User: The target is an antitoxin SocA-like Panacea domain-containing protein from Cyanophyceae.

Target sequence: MSDLKSIIKYIVSRYPKKTKLSKIRLIKIIYLADWRSAIVRGKQITSIKWKFGDCGLEPDVNIELPEKKDFGFLVEHLSLSQEDKEVLDHAMKTSAEKNWAEFVSIVYSTYPILNQNSSEAKEFDLIQLANLYKDMKNEQMQRDKTLFDTDFGIRLE

Starting minibinder: DDDDDDDEEIEIILDNFKRILSSLGVSSSLRNKLAKKFKKKLKKENKKSARKLFKKLLSGKKVSKKLIIALLKDLFDDDDEDVKKVIKEIQ

Computed backbone of the complex, before any changes:
């Protein structure tokens, strides 16, 4: 697991459209990286306990966008594994290539959020949810491989 | 991408959006106003892939009040008076 401060510094330093990076976009990028890491690697890159509460997607820690003067950090000095960088780069690319409404639709279509049916806000067990998503995907891919987006665990049907 | 195809898909999304708001008690006047604002976002900014995702997201019978409120807060300005009124009517 990587230090959240290092992850935030990595994102703000490498995000292609720095003037378009907001706090709410930053939070969603980190969520998608955690979710993709759960699918691909069986673990989160952060220790954040995510839930879908009254204000939507909620991390259990305060995530703030650093001041713009801090956006130029030298990323090679950050203690991040190559595997953590890969899921962060993927999430950042997805965010930067999509307009806001499109990016929001991707986040809300991820299995943890769509699988949330309870009126009570509960912490996502992203590892368990990733295993459930993979089991469901494998069962249904015997019939139709186009039902699922493999990048972020989105069921397209 | 043909304007006729885009318009048809957008109208499906808007119909589902209004149906959900209606089921949550939002007045016809307010849900029509919000649908007009959402239409502008769908036409101006979205690619076909985003429209497919919204179509799927809003076509489900399991679209919760919590999800709609969060979506409205993410998609629209915090100080939009029509959005504020809709969220109050849902709550």
């Amino acid at each position: 697991m990587s230090d959240l401060k290092s992850i935030i510094k990595y994102i703000v330093s490498r995000y292609p459209k720095k003037t378009k990076l907001s706090k709410i976009r930053l939070i969603k990028i980190i969520y998608l990286a955690d979710w993709r890491s759960a699918i691909v690697r069986g673990k989160q890159i952060t220790s954040i306990k995510w839930k879908f509460g009254d204000c939507g997607l909620e991390p259990d820690v305060n995530i703030e966008l650093p001041e713009k003067k801090d956006f130029g950090f030298l990323v090679e000095h950050l203690s991040l594994s190559q595997e953590d960088k890969e899921v962060l780069d993927h999430a950042m690319k997805t965010s930067a290539e999509k307009n806001w409404a499109e990016f929001v639709s991707i986040v809300y279509s991820t299995y943890p959020i769509l699988n949330q049916n309870s009126s009570e806000a509960k912490e996502f067990d992203l590892i368990q949810l990733a295993n459930l998503y993979k089991d469901m995907k494998n069962e249904q891919m015997q019939r139709d491989k186009t039902l699922f987006d493999t990048d972020f665990g989105i069921r397209l049907e | 991408d043909d304007d006729d195809d885009d318009d048809e898909e957008i109208e499906i999304i808007l119909d589902n959006f209004k149906r959900i708001l209606s089921s949550l008690g939002v007045s016809s006047s307010l849900r029509n106003k919000l649908a007009k604002k959402f239409k502008k976002k769908l036409k101006k900014e979205n690619k076909k892939s985003a429209r497919k995702l919204f179509k799927k997201l809003l076509s489900g019978k399991k679209v919760s009040k919590k999800l709609i409120i969060a979506l409205l807060k993410d998609l629209f300005d915090d100080d939009d008076e029509d959005v504020k009124k809709v969220i109050k009517e849902i709550q």

Expert: All structures and binding outcomes here are computer predictions, not measurements.

User: Is Leu75Ile in the binder predicted to favour binding?

Expert: No, it is strongly unfavourable. Leu75, in the binder's fourth helix, rests against the target's Ala101 and Val104, but the isoleucine candidate cannot be placed reliably. Both side chains are hydrophobic, so branching nearer the backbone may spoil the fit.

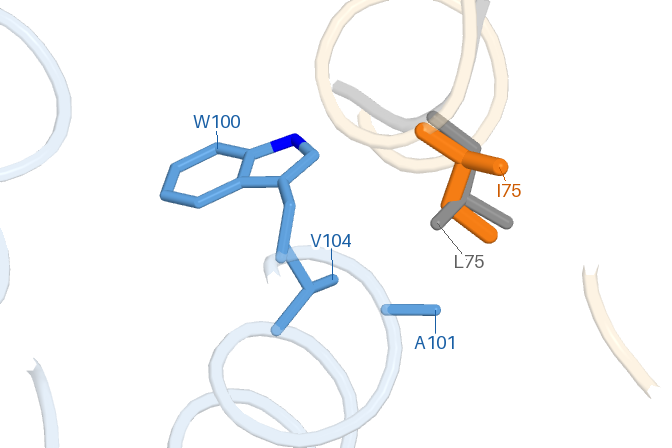
Leu75Ile beside target Ala101 and Val104, with the old side chain gray, the new one orange and target residues blue. Only one of the repeated predictions is pictured each time, with dashes for its possible hydrogen bonds; a bond that most other predictions lack is treated as absent in the text.

User: How does Lys73Ile affect the computed favourability of binding?

Expert: It is essentially unaffected. Lys73 only grazes the target's Asp54 and Cys55. Isoleucine packs against Cys55, while binder Asp74 loses its packing against target Tyr108, perhaps an even trade. The parent sequence stays unchanged.

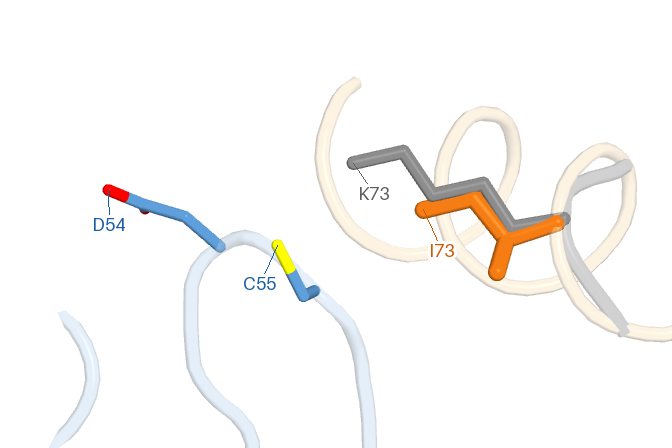
Lys73Ile beside target Asp54 and Cys55.

User: True or false: Ala50Arg would favour binding in the model.

Expert: False; it would heavily disfavour it. Ala50, in the binder's third helix, sits against target Glu102. Arginine might seem a natural partner for that acid, yet no dependable complex emerges, probably for lack of room.

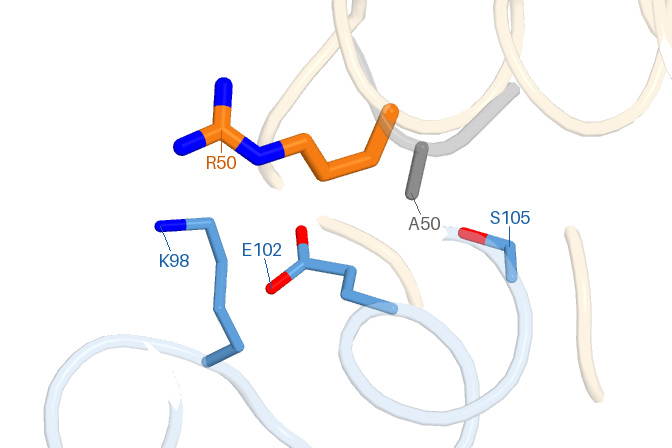
Ala50Arg near target Lys98, Glu102 and Ser105.

User: Does Phe54Asn make this a weaker predicted binder?

Expert: Yes, much weaker. The binder's Phe54, also in the third helix, covers target Ala101 and Ser105. Asparagine leaves the binding arrangement uncertain, suggesting that the large nonpolar ring matters.

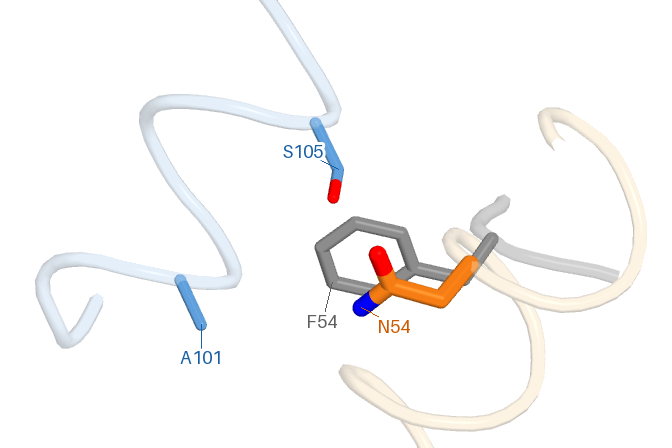
Phe54Asn beside target Ala101 and Ser105.

User: Which direction does predicted binding move with Lys66Leu?

Expert: Upward. Lys66, in the fourth helix, hydrogen-bonds to the backbone of target Phe52 and Ser119 and touches Phe52 and Gly53. Leucine gives up those bonds and packs against target Gly53, Asp54, Ser119 and Glu120, while binder Ile69 gains contact with Asp54. These loops may prefer nonpolar packing to a partly buried charge. This candidate becomes the parent sequence.

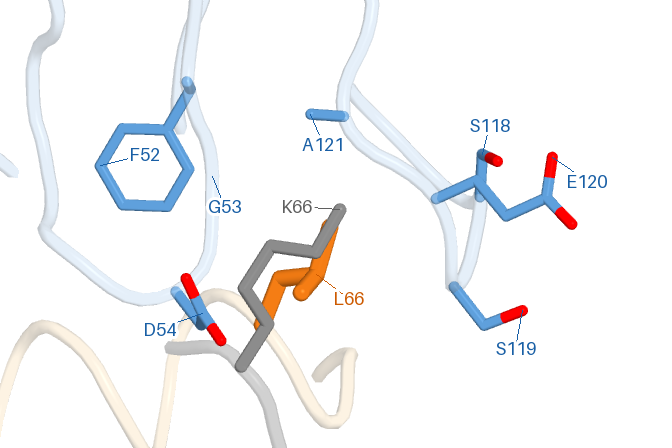
Lys66Leu among target Phe52, Gly53, Asp54, Ser119 and Glu120.

User: What is the modelled effect of Ile69Lys on binding?

Expert: Neutral. Ile69 packs against target Asp54, whereas lysine hardly reaches it and forms no salt bridge. That contact seems dispensable, and the swap is not kept.

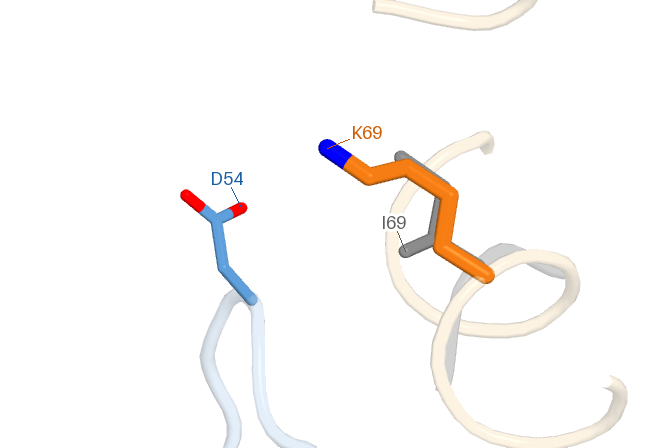
Ile69Lys beside target Asp54.

User: Is Ala70Tyr expected to be favourable for binding?

Expert: No, very unfavourable. The binder's Ala70 nestles against target Phe52 and Tyr108, and its backbone hydrogen-bonds to Tyr108. Tyrosine yields no trustworthy placement, probably because the space is too tight for another ring.

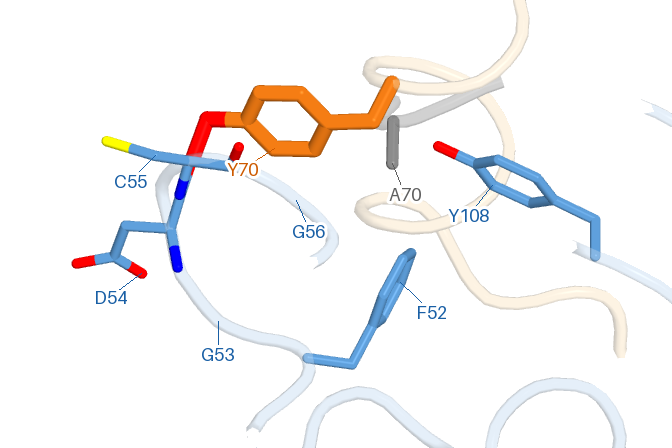
Ala70Tyr near target Phe52, Asp54 and Tyr108.

User: What does Leu53Asn do to the predicted favourability of binding?

Expert: It goes up. Leu53, in the third helix, contacts target Ser105, Ile106 and Ile154. Asparagine leaves both isoleucines, but hydrogen-bonds to Ser105 and packs against it and Ser109. A small amide plausibly suits these serines better, even though binder Glu45 loses contact with target Ala101. The swap joins Leu66 in the parent sequence.

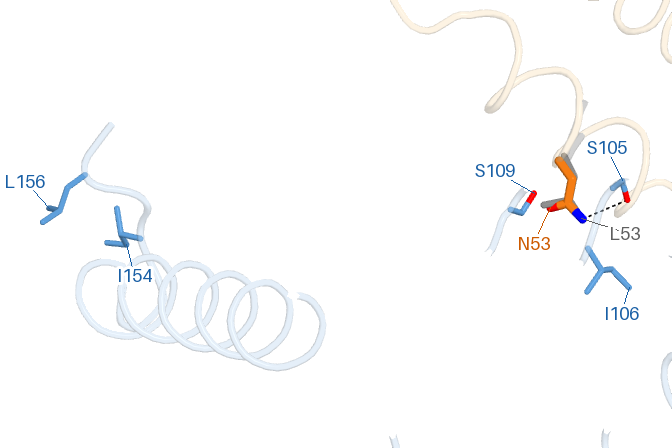
Leu53Asn near target Ser105, Ile106, Ser109 and Ile154.

User: True or false: relative to that parent sequence, Phe54His would favour predicted binding.

Expert: False; it would disfavour it sharply. Phe54 presses on target Ser105, while histidine merely brushes Ser105 and Ala101. Binder Lys47 and Asn53 also lose their packing against target Glu102 and Ser105, respectively. A smaller, more polar ring apparently cannot keep this helix seated.

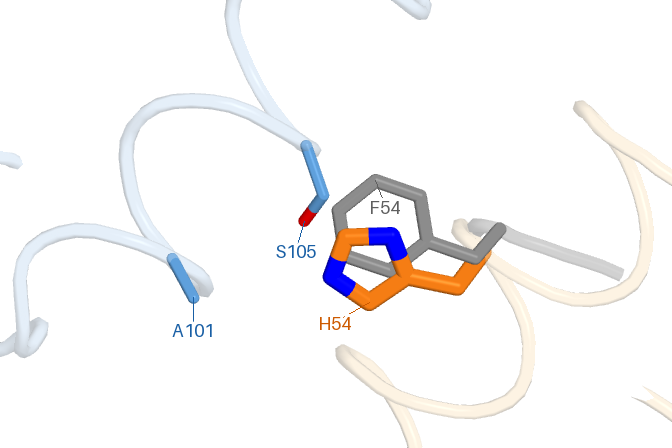
Phe54His beside target Ala101 and Ser105.

User: Is the Leu57Arg candidate expected to be a weaker binder?

Expert: Yes, weaker. Leu57, in the third helix, lies against target Tyr108. Arginine keeps that contact, reaches target Leu114 and hydrogen-bonds to the backbone of Ile113 and Leu114. The added contacts do not explain the decline, though putting a charge among hydrophobic residues may be costly.

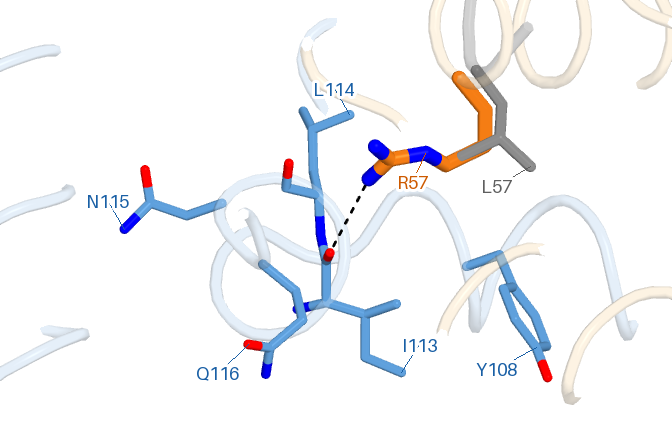
Leu57Arg near target Tyr108, Ile113 and Leu114.

User: Which way does computed binding move with Asp74Glu?

Expert: It stays about flat. Asp74, in the fourth helix, forms a salt bridge with target Lys28, hydrogen-bonds to Tyr108 and, through backbone, to Trp100, and packs against Val104 and Tyr108. Glutamate preserves all of this, although binder Ala70 and Leu71 lose their backbone bonds to Tyr108. Either acid seems to serve, and the parent sequence keeps aspartate.

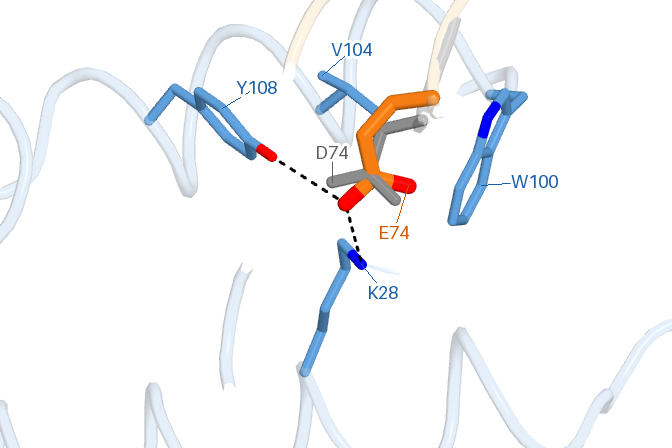
Asp74Glu among target Lys28, Trp100, Val104 and Tyr108.

User: How does Phe54Thr affect predicted binding?

Expert: Negative, and severely so. Without the ring against target Ser105, the model finds no convincing arrangement. Like asparagine and histidine, threonine is smaller and more polar than phenylalanine, so nonpolar bulk is probably needed.

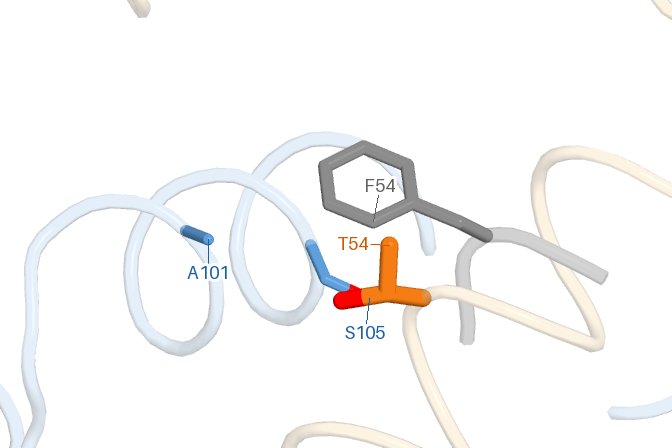
Phe54Thr beside target Ala101 and Ser105.

User: Does the model rate Ala70Lys as favourable for binding?

Expert: No, highly unfavourable. Alanine's fit against target Phe52 and Tyr108 gives way to an unreliable complex. Lysine could in principle pair with the target's nearby Asp54, but like tyrosine it is probably too large.

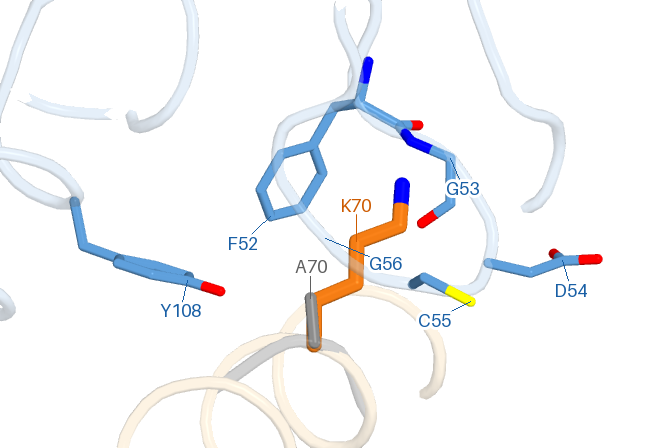
Ala70Lys near target Phe52, Asp54 and Tyr108.

User: How is the computed favourability of binding affected by Ala70Val?

Expert: It goes far down. Valine still touches target Phe52 and Tyr108, adds Asp54 and Gly56, and binder Leu67 gains contact with Phe52. However, binder residues 70 and 71 lose their backbone bonds to Tyr108, and Ile69 leaves Asp54. Even modest extra bulk appears to disturb the helix's fit.

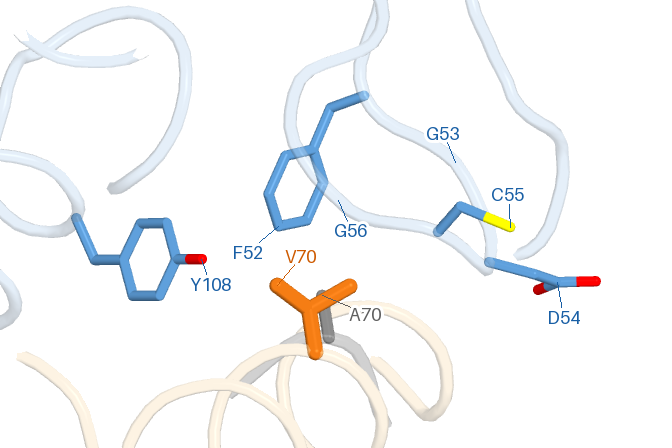
Ala70Val near target Phe52, Asp54, Gly56 and Tyr108.

User: True or false: Asp74Thr would favour modelled binding.

Expert: False; it would greatly disfavour it. Threonine retains the hydrogen bonds to target Trp100 and Tyr108, but loses the Lys28 salt bridge and the packing against Tyr108. Neighbouring contacts shift too, with binder Lys73 losing its bond to the backbone of target Asp54. Since glutamate is tolerated, the missing negative charge is the likeliest cause.

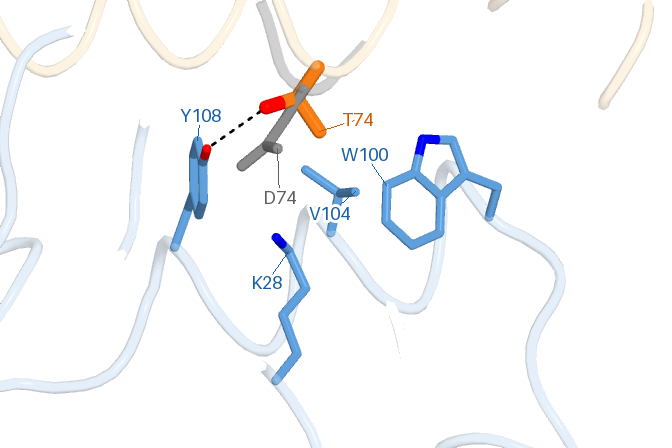
Asp74Thr among target Lys28, Trp100, Val104 and Tyr108.

User: Does Glu45Met make this a weaker predicted binder?

Expert: Not weaker; stronger, in fact. Glu45, in a binder loop, hydrogen-bonds to target Asn99 but lies against the like-charged Glu102. Methionine packs against target Ala101 and Glu102, while binder Lys44 and Asn46 gain backbone hydrogen bonds with Asn99 and Glu102, respectively. Removing the repulsion probably lets the loop settle. The swap is kept.

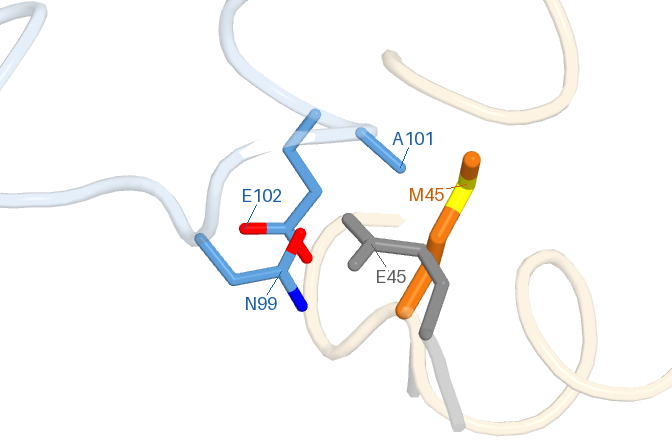
Glu45Met beside target Asn99, Ala101 and Glu102.

User: Which design is best overall, and what does this target want?

Expert: The best carries Glu45Met, Leu53Asn and Lys66Leu. It is predicted to bind far better than the start, with a confidently modelled interface.

Final sequence: DDDDDDDEEIEIILDNFKRILSSLGVSSSLRNKLAKKFKKKLKKMNKKSARKNFKKLLSGKKVSKLLIIALLKDLFDDDDEDVKKVIKEIQ

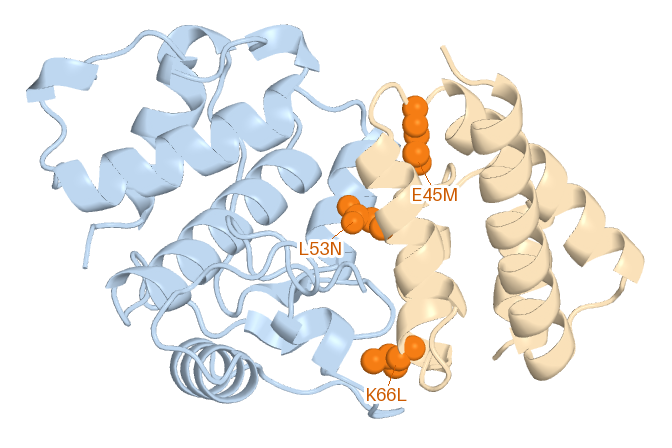
The whole final complex, with the target pale blue, the binder pale orange and side chains that differ from the start as orange spheres.

The predictions favour the binder's third and fourth helices lying against the target helix that runs from Trp100 to Ser109. On the binder, they favour keeping Phe54 over target Ser105, Leu57 against Tyr108, Leu75 against Ala101 and Val104, and an acid at 74 facing Lys28. Binder positions 50 and 70 appear to need something as small as alanine.

Around that core, they favour uncharged methionine at 45 beside target Glu102, a hydrogen-bonding asparagine at 53 facing Ser105, and leucine at 66 against the target's loops. Binder positions 69 and 73 accept either lysine or isoleucine. The changes to avoid are added bulk at 50 or 70, smaller polar residues at 54, arginine at 57, isoleucine at 75 and loss of the charge at 74.